The starting design was a nanobody that lay with its CDR3 loop along a strand of the target, a DUF2188 domain-containing protein from an unclassified Devosia. All structures and binding effects described here were computed, and none was measured.

Target: MTIYRLIPSAPPEDAGWQLALNHGEVVVRAHSTGEARAVAALEEASIRAHGVPPTTTQVVASAFRNEKLYTVKQDDSGAFDDAGPVRVLRGEFLFPVGYEGLKID

Starting nanobody: QVQLVESGGGLVQAGGSLRLSCAASGSISSYNSMGWYRQAPGKERELVAAINISGNTNYADSVKGRFTISRDNAKNTVYLQMNSLKPEDTAVYYCNFRGYEPVGLRIRIDDYWGKGTPVTVSS

Numbering runs sequentially along each chain rather than by an antibody scheme. Target residues are always labelled as such, and all others are the nanobody's.

In CDR3, Leu105, Ile107, Ile109 and Asp111 made backbone hydrogen bonds to target Phe95, Phe93, Gly91 and Leu89, respectively. Arg98, Asp110 and Asp111 formed salt bridges with target Glu43, Arg90 and Arg87. From the framework, Tyr37 and Trp113 rested on target Pro85, and Arg45 paired with target Asp81. Each candidate was built on the template, the best design up to that point.

## Candidate 1

Relative to the template, Arg106Leu+Asp111Ser seemed to strongly disfavor complex formation in the model. Arg106 had hydrogen-bonded to the backbone of target His23 and Glu92, and Asp111 had paired with target Arg87. Without these charged side chains the nanobody adopted a different pose, with Leu106 on target Phe95 and Pro96 and Ser111 on target Ile47.

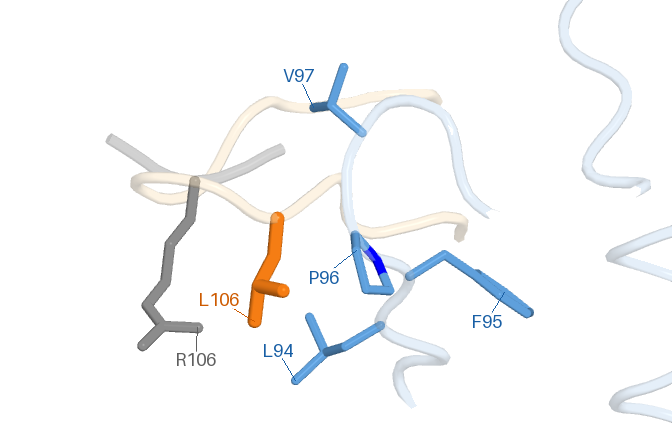
Arg106Leu near target Leu94 to Val97, with the old binder laid onto the new pose (old side chain gray, new orange, target blue). Throughout, dashed lines are the polar contacts of just the one model drawn; the description keeps to bonds found in a majority of the models.

## Candidate 2

With Asn96Arg+Asp111Gly, the modelled complex seemed far more loosely bound, and no reliable pose emerged. Both original side chains had engaged target Arg87, so adding a positive charge while removing a negative one plausibly created repulsion.

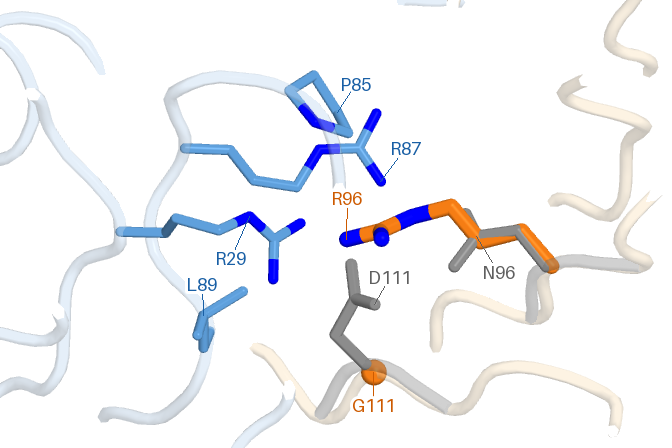
Asn96Arg+Asp111Gly on the earlier pose, near target Arg29 and Arg87.

## Candidate 3

Incorporating Tyr100Trp+Leu105Ile was predicted to leave affinity about the same. Trp100 kept the contact with target Leu102 and also reached target Ile104 and Glu43. Ile105 retained the backbone bond and touched target Leu94. The extra contacts brought no evident benefit, and the template stayed.

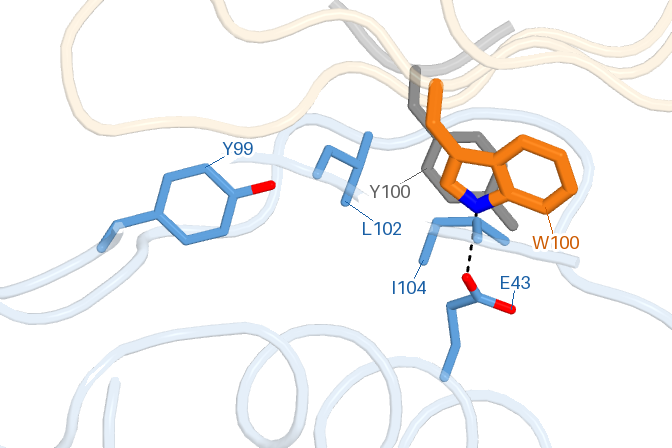
Tyr100Trp with target Glu43, Leu102 and Ile104.

## Candidate 4

Tyr100Gly+Arg108Tyr was a predicted loss for binding. Tyr108 lay against target Glu92 as arginine had, but Gly100 had no side chain to cover target Leu102. Nearby contacts shifted, and Arg106 lost its hydrogen bonds, so the cost may have extended beyond the missing ring.

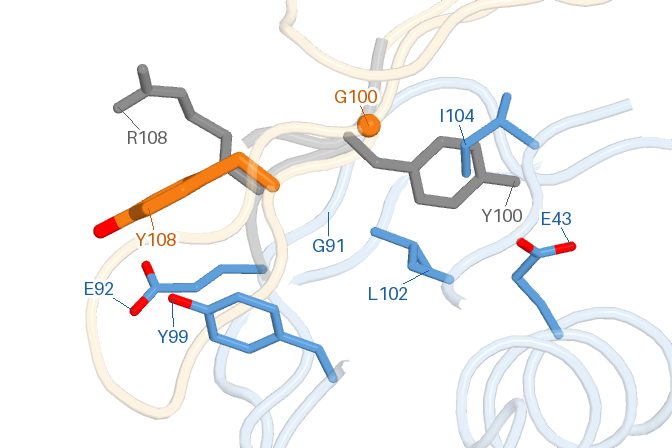
Tyr100Gly+Arg108Tyr with target Glu92, Leu102 and Ile104.

## Candidate 5

The computed change in binding for Ile51Tyr+Arg106Leu was a large decrease. The nanobody could not be placed with confidence. Ile51, in CDR2, had made no steady target contact, which cast suspicion on losing Arg106 again, although a bulky Tyr51 could also have disturbed the fold.

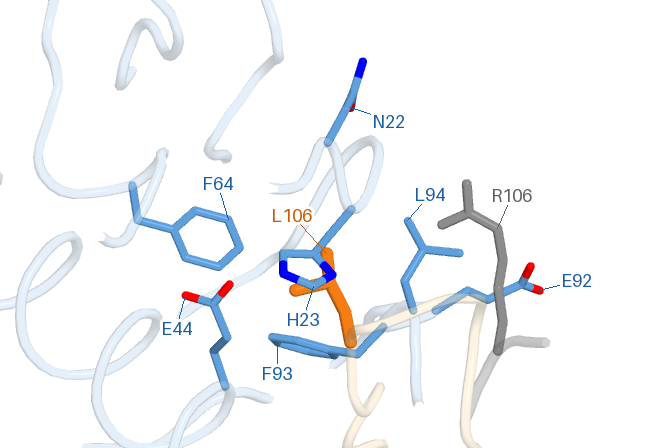
Arg106Leu on the earlier pose, near target His23 and Glu92 to Leu94.

## Candidate 6

The Asn96Ser+Leu105Trp+Arg108His variant fell far short of the template in predicted binding. The shorter Ser96 only grazed target Arg87, giving up a hydrogen bond. Trp105 and His108 kept their predecessors' contacts, while Tyr100 left target Leu102. These modest changes did not fully explain so large a drop.

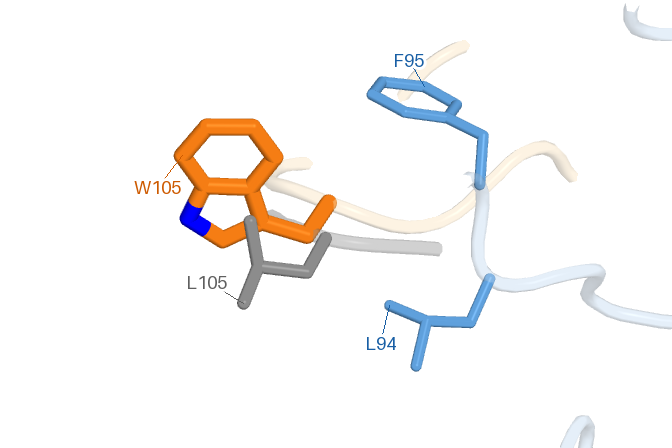
Leu105Trp with target Leu94 and Phe95.

## Candidate 7

Compared with the template, Tyr100Trp+Arg106Pro was predicted to strongly disfavor the complex, and it gave no dependable pose. Since Trp100 had been tolerated earlier, Pro106 was the likelier cause. Proline cannot supply arginine's hydrogen bonds, and it constrains the backbone, here within the paired strand.

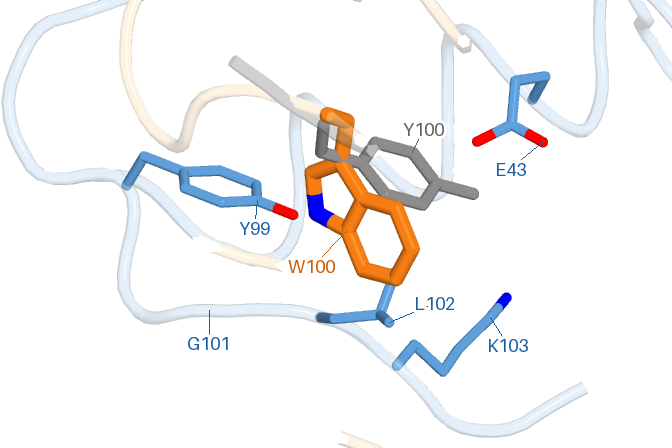
Tyr100Trp on the earlier pose, near target Glu43 and Leu102.

## Candidate 8

With Leu105Tyr+Asp111Glu, the modelled complex seemed more tightly bound. Both positions kept their backbone bonds, and Tyr105 added contact with target Val97. Glu111 formed a salt bridge with target Arg29, whereas aspartate had paired with target Arg87, so its extra length may have helped in this basic patch. Both edits entered the template.

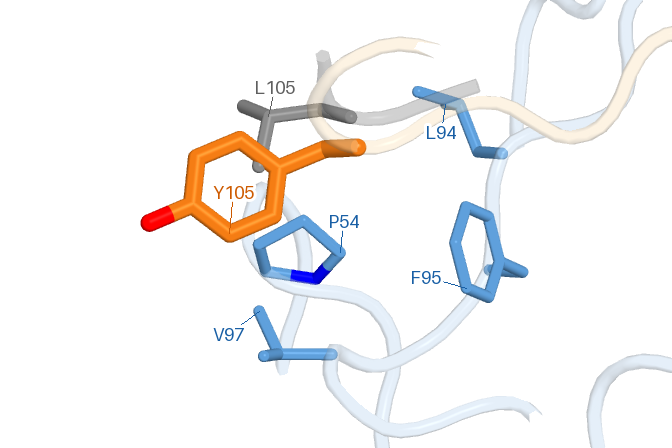
Leu105Tyr with target Leu94, Phe95 and Val97.

## Candidate 9

Incorporating Asn96Asp+Ile107Val was expected to boost affinity. Asn96, by then scarcely in contact with target Arg87, became an aspartate that formed a salt bridge with it. Val107 preserved isoleucine's packing against target Ile47, Phe95 and Tyr99, and Tyr100 gained a hydrogen bond to target Glu43. The new charge pair was a plausible, though unisolated, source of the gain. Both edits were carried forward.

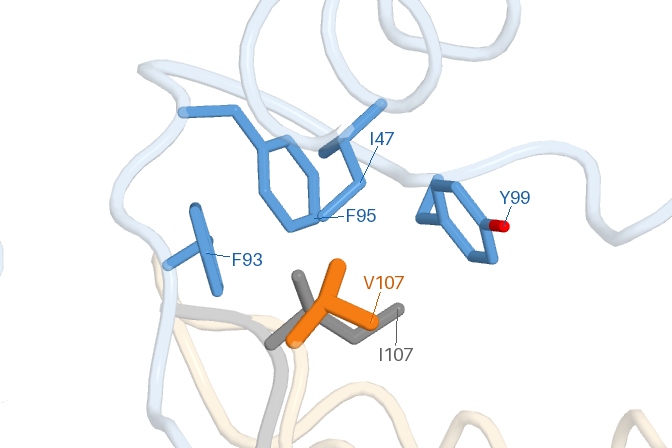
Ile107Val with target Ile47, Phe93, Phe95 and Tyr99.

## Candidate 10

Arg106Tyr+Val107Ser was a large predicted loss for binding, leaving no trustworthy pose. It removed the positive charge beside target Glu92 and put a small polar group into the hydrophobic site around target Ile47. Either change could have loosened the strand.

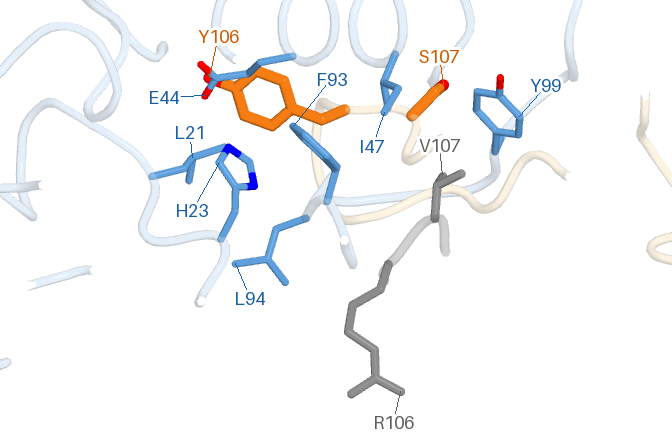
Arg106Tyr+Val107Ser on the earlier pose, near target Ile47, Phe93 and Leu94.

## Candidate 11

For Tyr31Ile+Pro102Glu+Arg106Lys, the computed change in binding was a decrease. Lys106 gained a salt bridge to target Glu92. However, Ile31 in CDR1 lost tyrosine's contacts with target Tyr99 to Gly101, and Glu102 lay against target Phe95 where proline had met target Tyr99. Those losses may have outweighed the new charge pair.

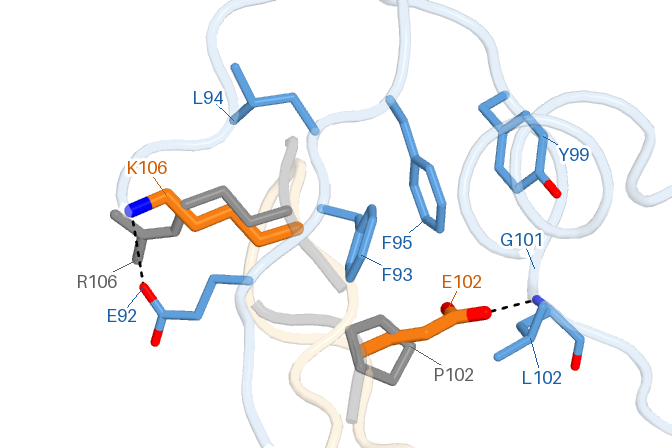
Pro102Glu+Arg106Lys with target Glu92, Leu94, Phe95 and Tyr99.

## Candidate 12

The Pro102Ile+Ile109Thr variant greatly underperformed the template in predicted binding. Ile102 made no steady contact, and Tyr31 also came away from the target. Thr109 kept the backbone bond and still met target Phe93, but no longer reached target Glu43 or Val88. A smaller, more polar side chain probably filled this site poorly.

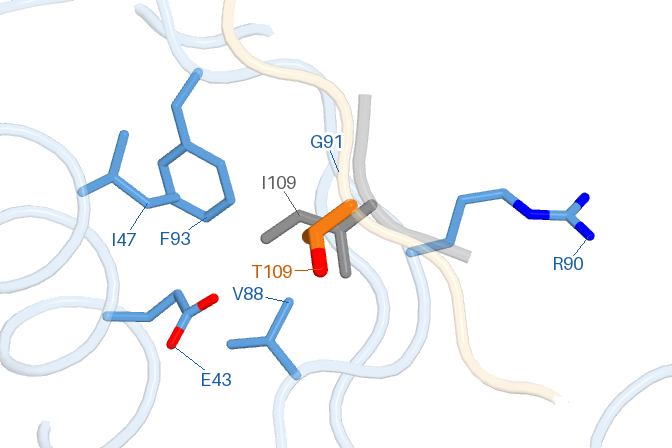
Ile109Thr with target Glu43, Val88, Gly91 and Phe93.

## Candidate 13

Against the template, Tyr31Asp+Pro102Val seemed to disfavor the modelled complex. Asp31 touched target Leu102 in place of target Tyr99 to Gly101, and Val102 only brushed target Tyr99. Every replacement of Pro102 had accompanied a setback, suggesting that its rigidity helped shape the loop, although it was never edited alone.

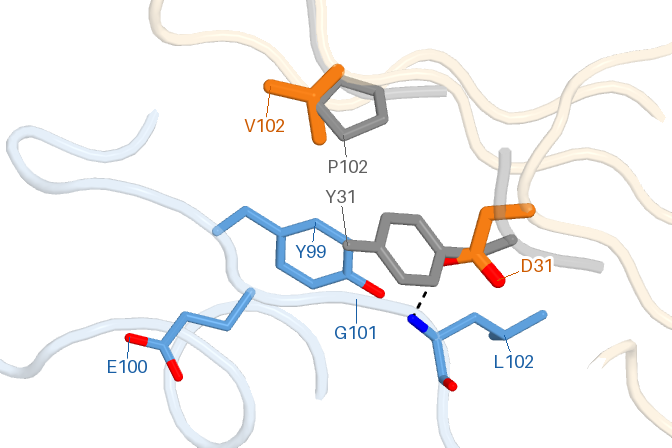
Tyr31Asp+Pro102Val with target Tyr99 to Leu102.

## Candidate 14

With Ser33Thr+Arg98Tyr+Arg106Lys, the complex was predicted to be more tightly bound. Arg98 had paired with target Glu43 but sat close to the like-charged target Arg87. Tyr98 gave up that salt bridge, packed against target Arg87 and Val88, and kept a hydrogen bond to the latter's backbone. Lys106 again paired with target Glu92, while Thr33 made no steady contact. Relief of repulsion and the new pair may both have helped. All three edits joined the template.

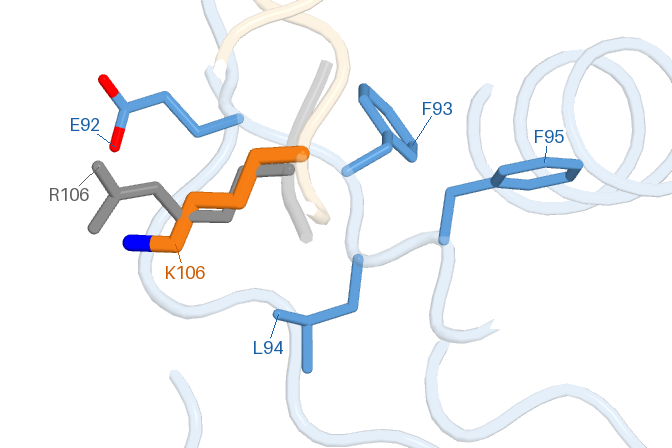
Arg106Lys with target Glu92 to Phe95.

## Candidate 15

Incorporating Ile28Val+Tyr100Lys was not expected to alter affinity appreciably. Position 28 stayed clear of the target. Lys100 replaced the hydrogen bond to target Glu43 with a salt bridge and touched target Ile104 instead of Leu102, apparently an even trade. The template was retained.

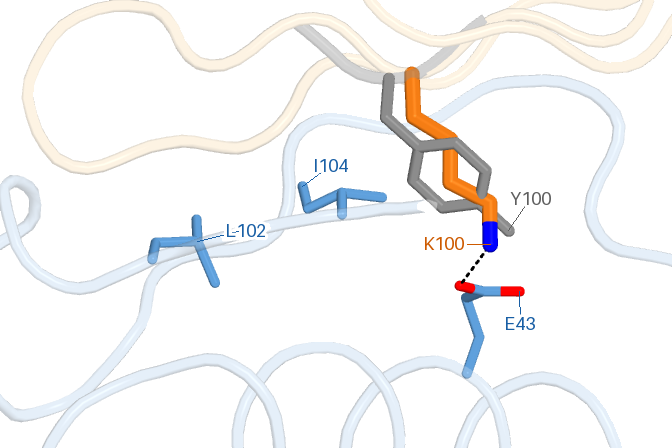
Tyr100Lys with target Glu43, Leu102 and Ile104.

## Candidate 16

Tyr98Ile+Glu111Arg was a severe predicted loss for binding, with no credible pose. In the template, Glu111 bridged both target Arg29 and Arg87, so an arginine there would probably be repelled. Ile98 also lacked the hydroxyl available for bonding to target Val88.

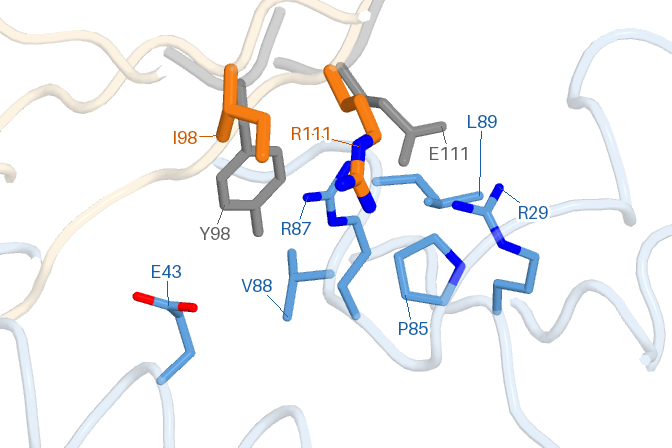
Tyr98Ile+Glu111Arg on the earlier pose, near target Arg29, Arg87 and Val88.

## Candidate 17

The computed effect of Ile109Trp+Glu111Met was a steep decrease in binding, and the pose was uncertain. Tryptophan may have been too large for isoleucine's site between target Glu43, Val88 and Phe93. Neutral methionine could not replace glutamate's salt bridges.

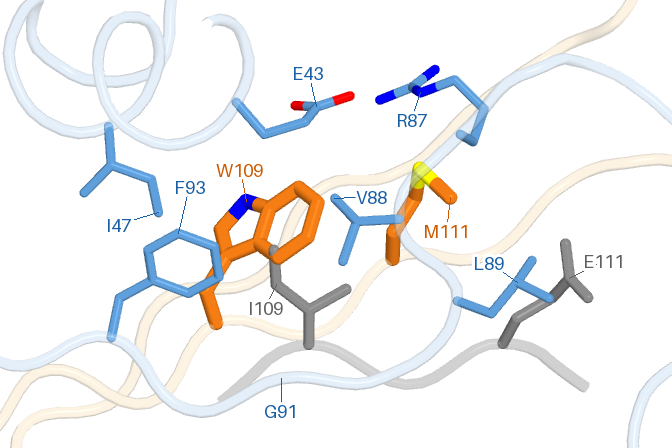
Ile109Trp+Glu111Met on the earlier pose, near target Arg87, Val88 and Phe93.

## Candidate 18

The Tyr100Phe+Tyr105Leu variant roughly matched the template in predicted binding and was not adopted. Phe100 still lay against target Glu43, without the hydrogen bond, and Leu105 kept the backbone bond to target Phe95. Since restoring leucine cost nothing evident, Glu111 looked the likelier contributor in candidate 8.

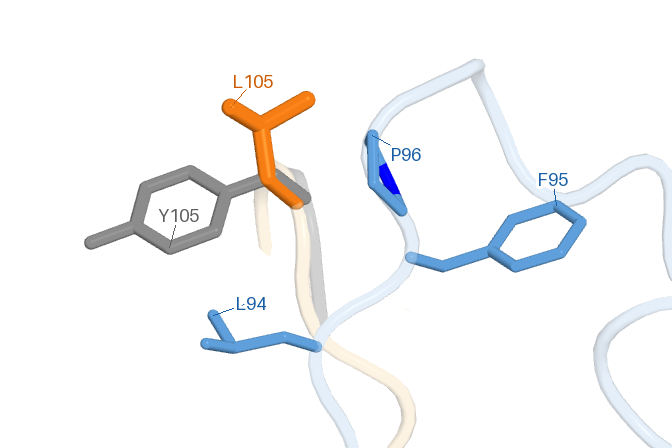
Tyr105Leu with target Leu94 to Pro96.

## Candidate 19

Relative to the template, Asn56Tyr+Arg108Leu seemed to leave modelled complex formation essentially unaffected. Position 56 remained off the interface, and Leu108 rested on target Glu92 as arginine had, suggesting that this contact needed no charge. Lys106 lost some packing against the same residue. The template stood.

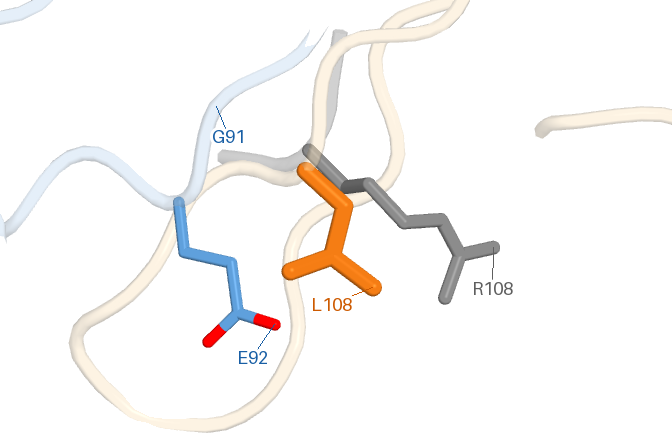
Arg108Leu with target Gly91 and Glu92.

## The final design and its interface

The best design was candidate 14, carrying Ser33Thr+Asn96Asp+Arg98Tyr+Leu105Tyr+Arg106Lys+Ile107Val+Asp111Glu. It was predicted to bind far better than the start, with a confidently modelled interface.

Final nanobody: QVQLVESGGGLVQAGGSLRLSCAASGSISSYNTMGWYRQAPGKERELVAAINISGNTNYADSVKGRFTISRDNAKNTVYLQMNSLKPEDTAVYYCDFYGYEPVGYKVRIDEYWGKGTPVTVSS

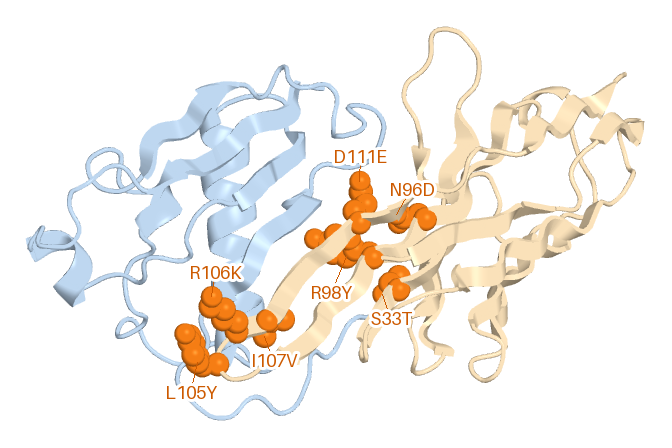
The whole final complex, with the target pale blue, the binder pale orange and side chains that differ from the start as orange spheres.

The predictions favored a CDR3 paired backbone to backbone with target Leu89 to Phe95, while framework Tyr37, Arg45 and Trp113 covered the loop from target Asp81 to Pro85. They favored acids at positions 96, 110 and 111, facing target Arg29, Arg87 and Arg90, with a neutral tyrosine at 98. Position 106 did best with a long basic side chain beside target Glu92. Valine or isoleucine suited 107, and isoleucine suited 109, packing toward target Ile47 and Phe93. Positions 100, 105 and 108 were more forgiving.

Because edits always came in groups, the cautions are inferences. The predictions argued against positive charge at 96 or 111, losing the charge at 106 or 111, polar side chains at 107 or 109, extra bulk at 109, glycine at 100, and replacing Tyr31 or Pro102.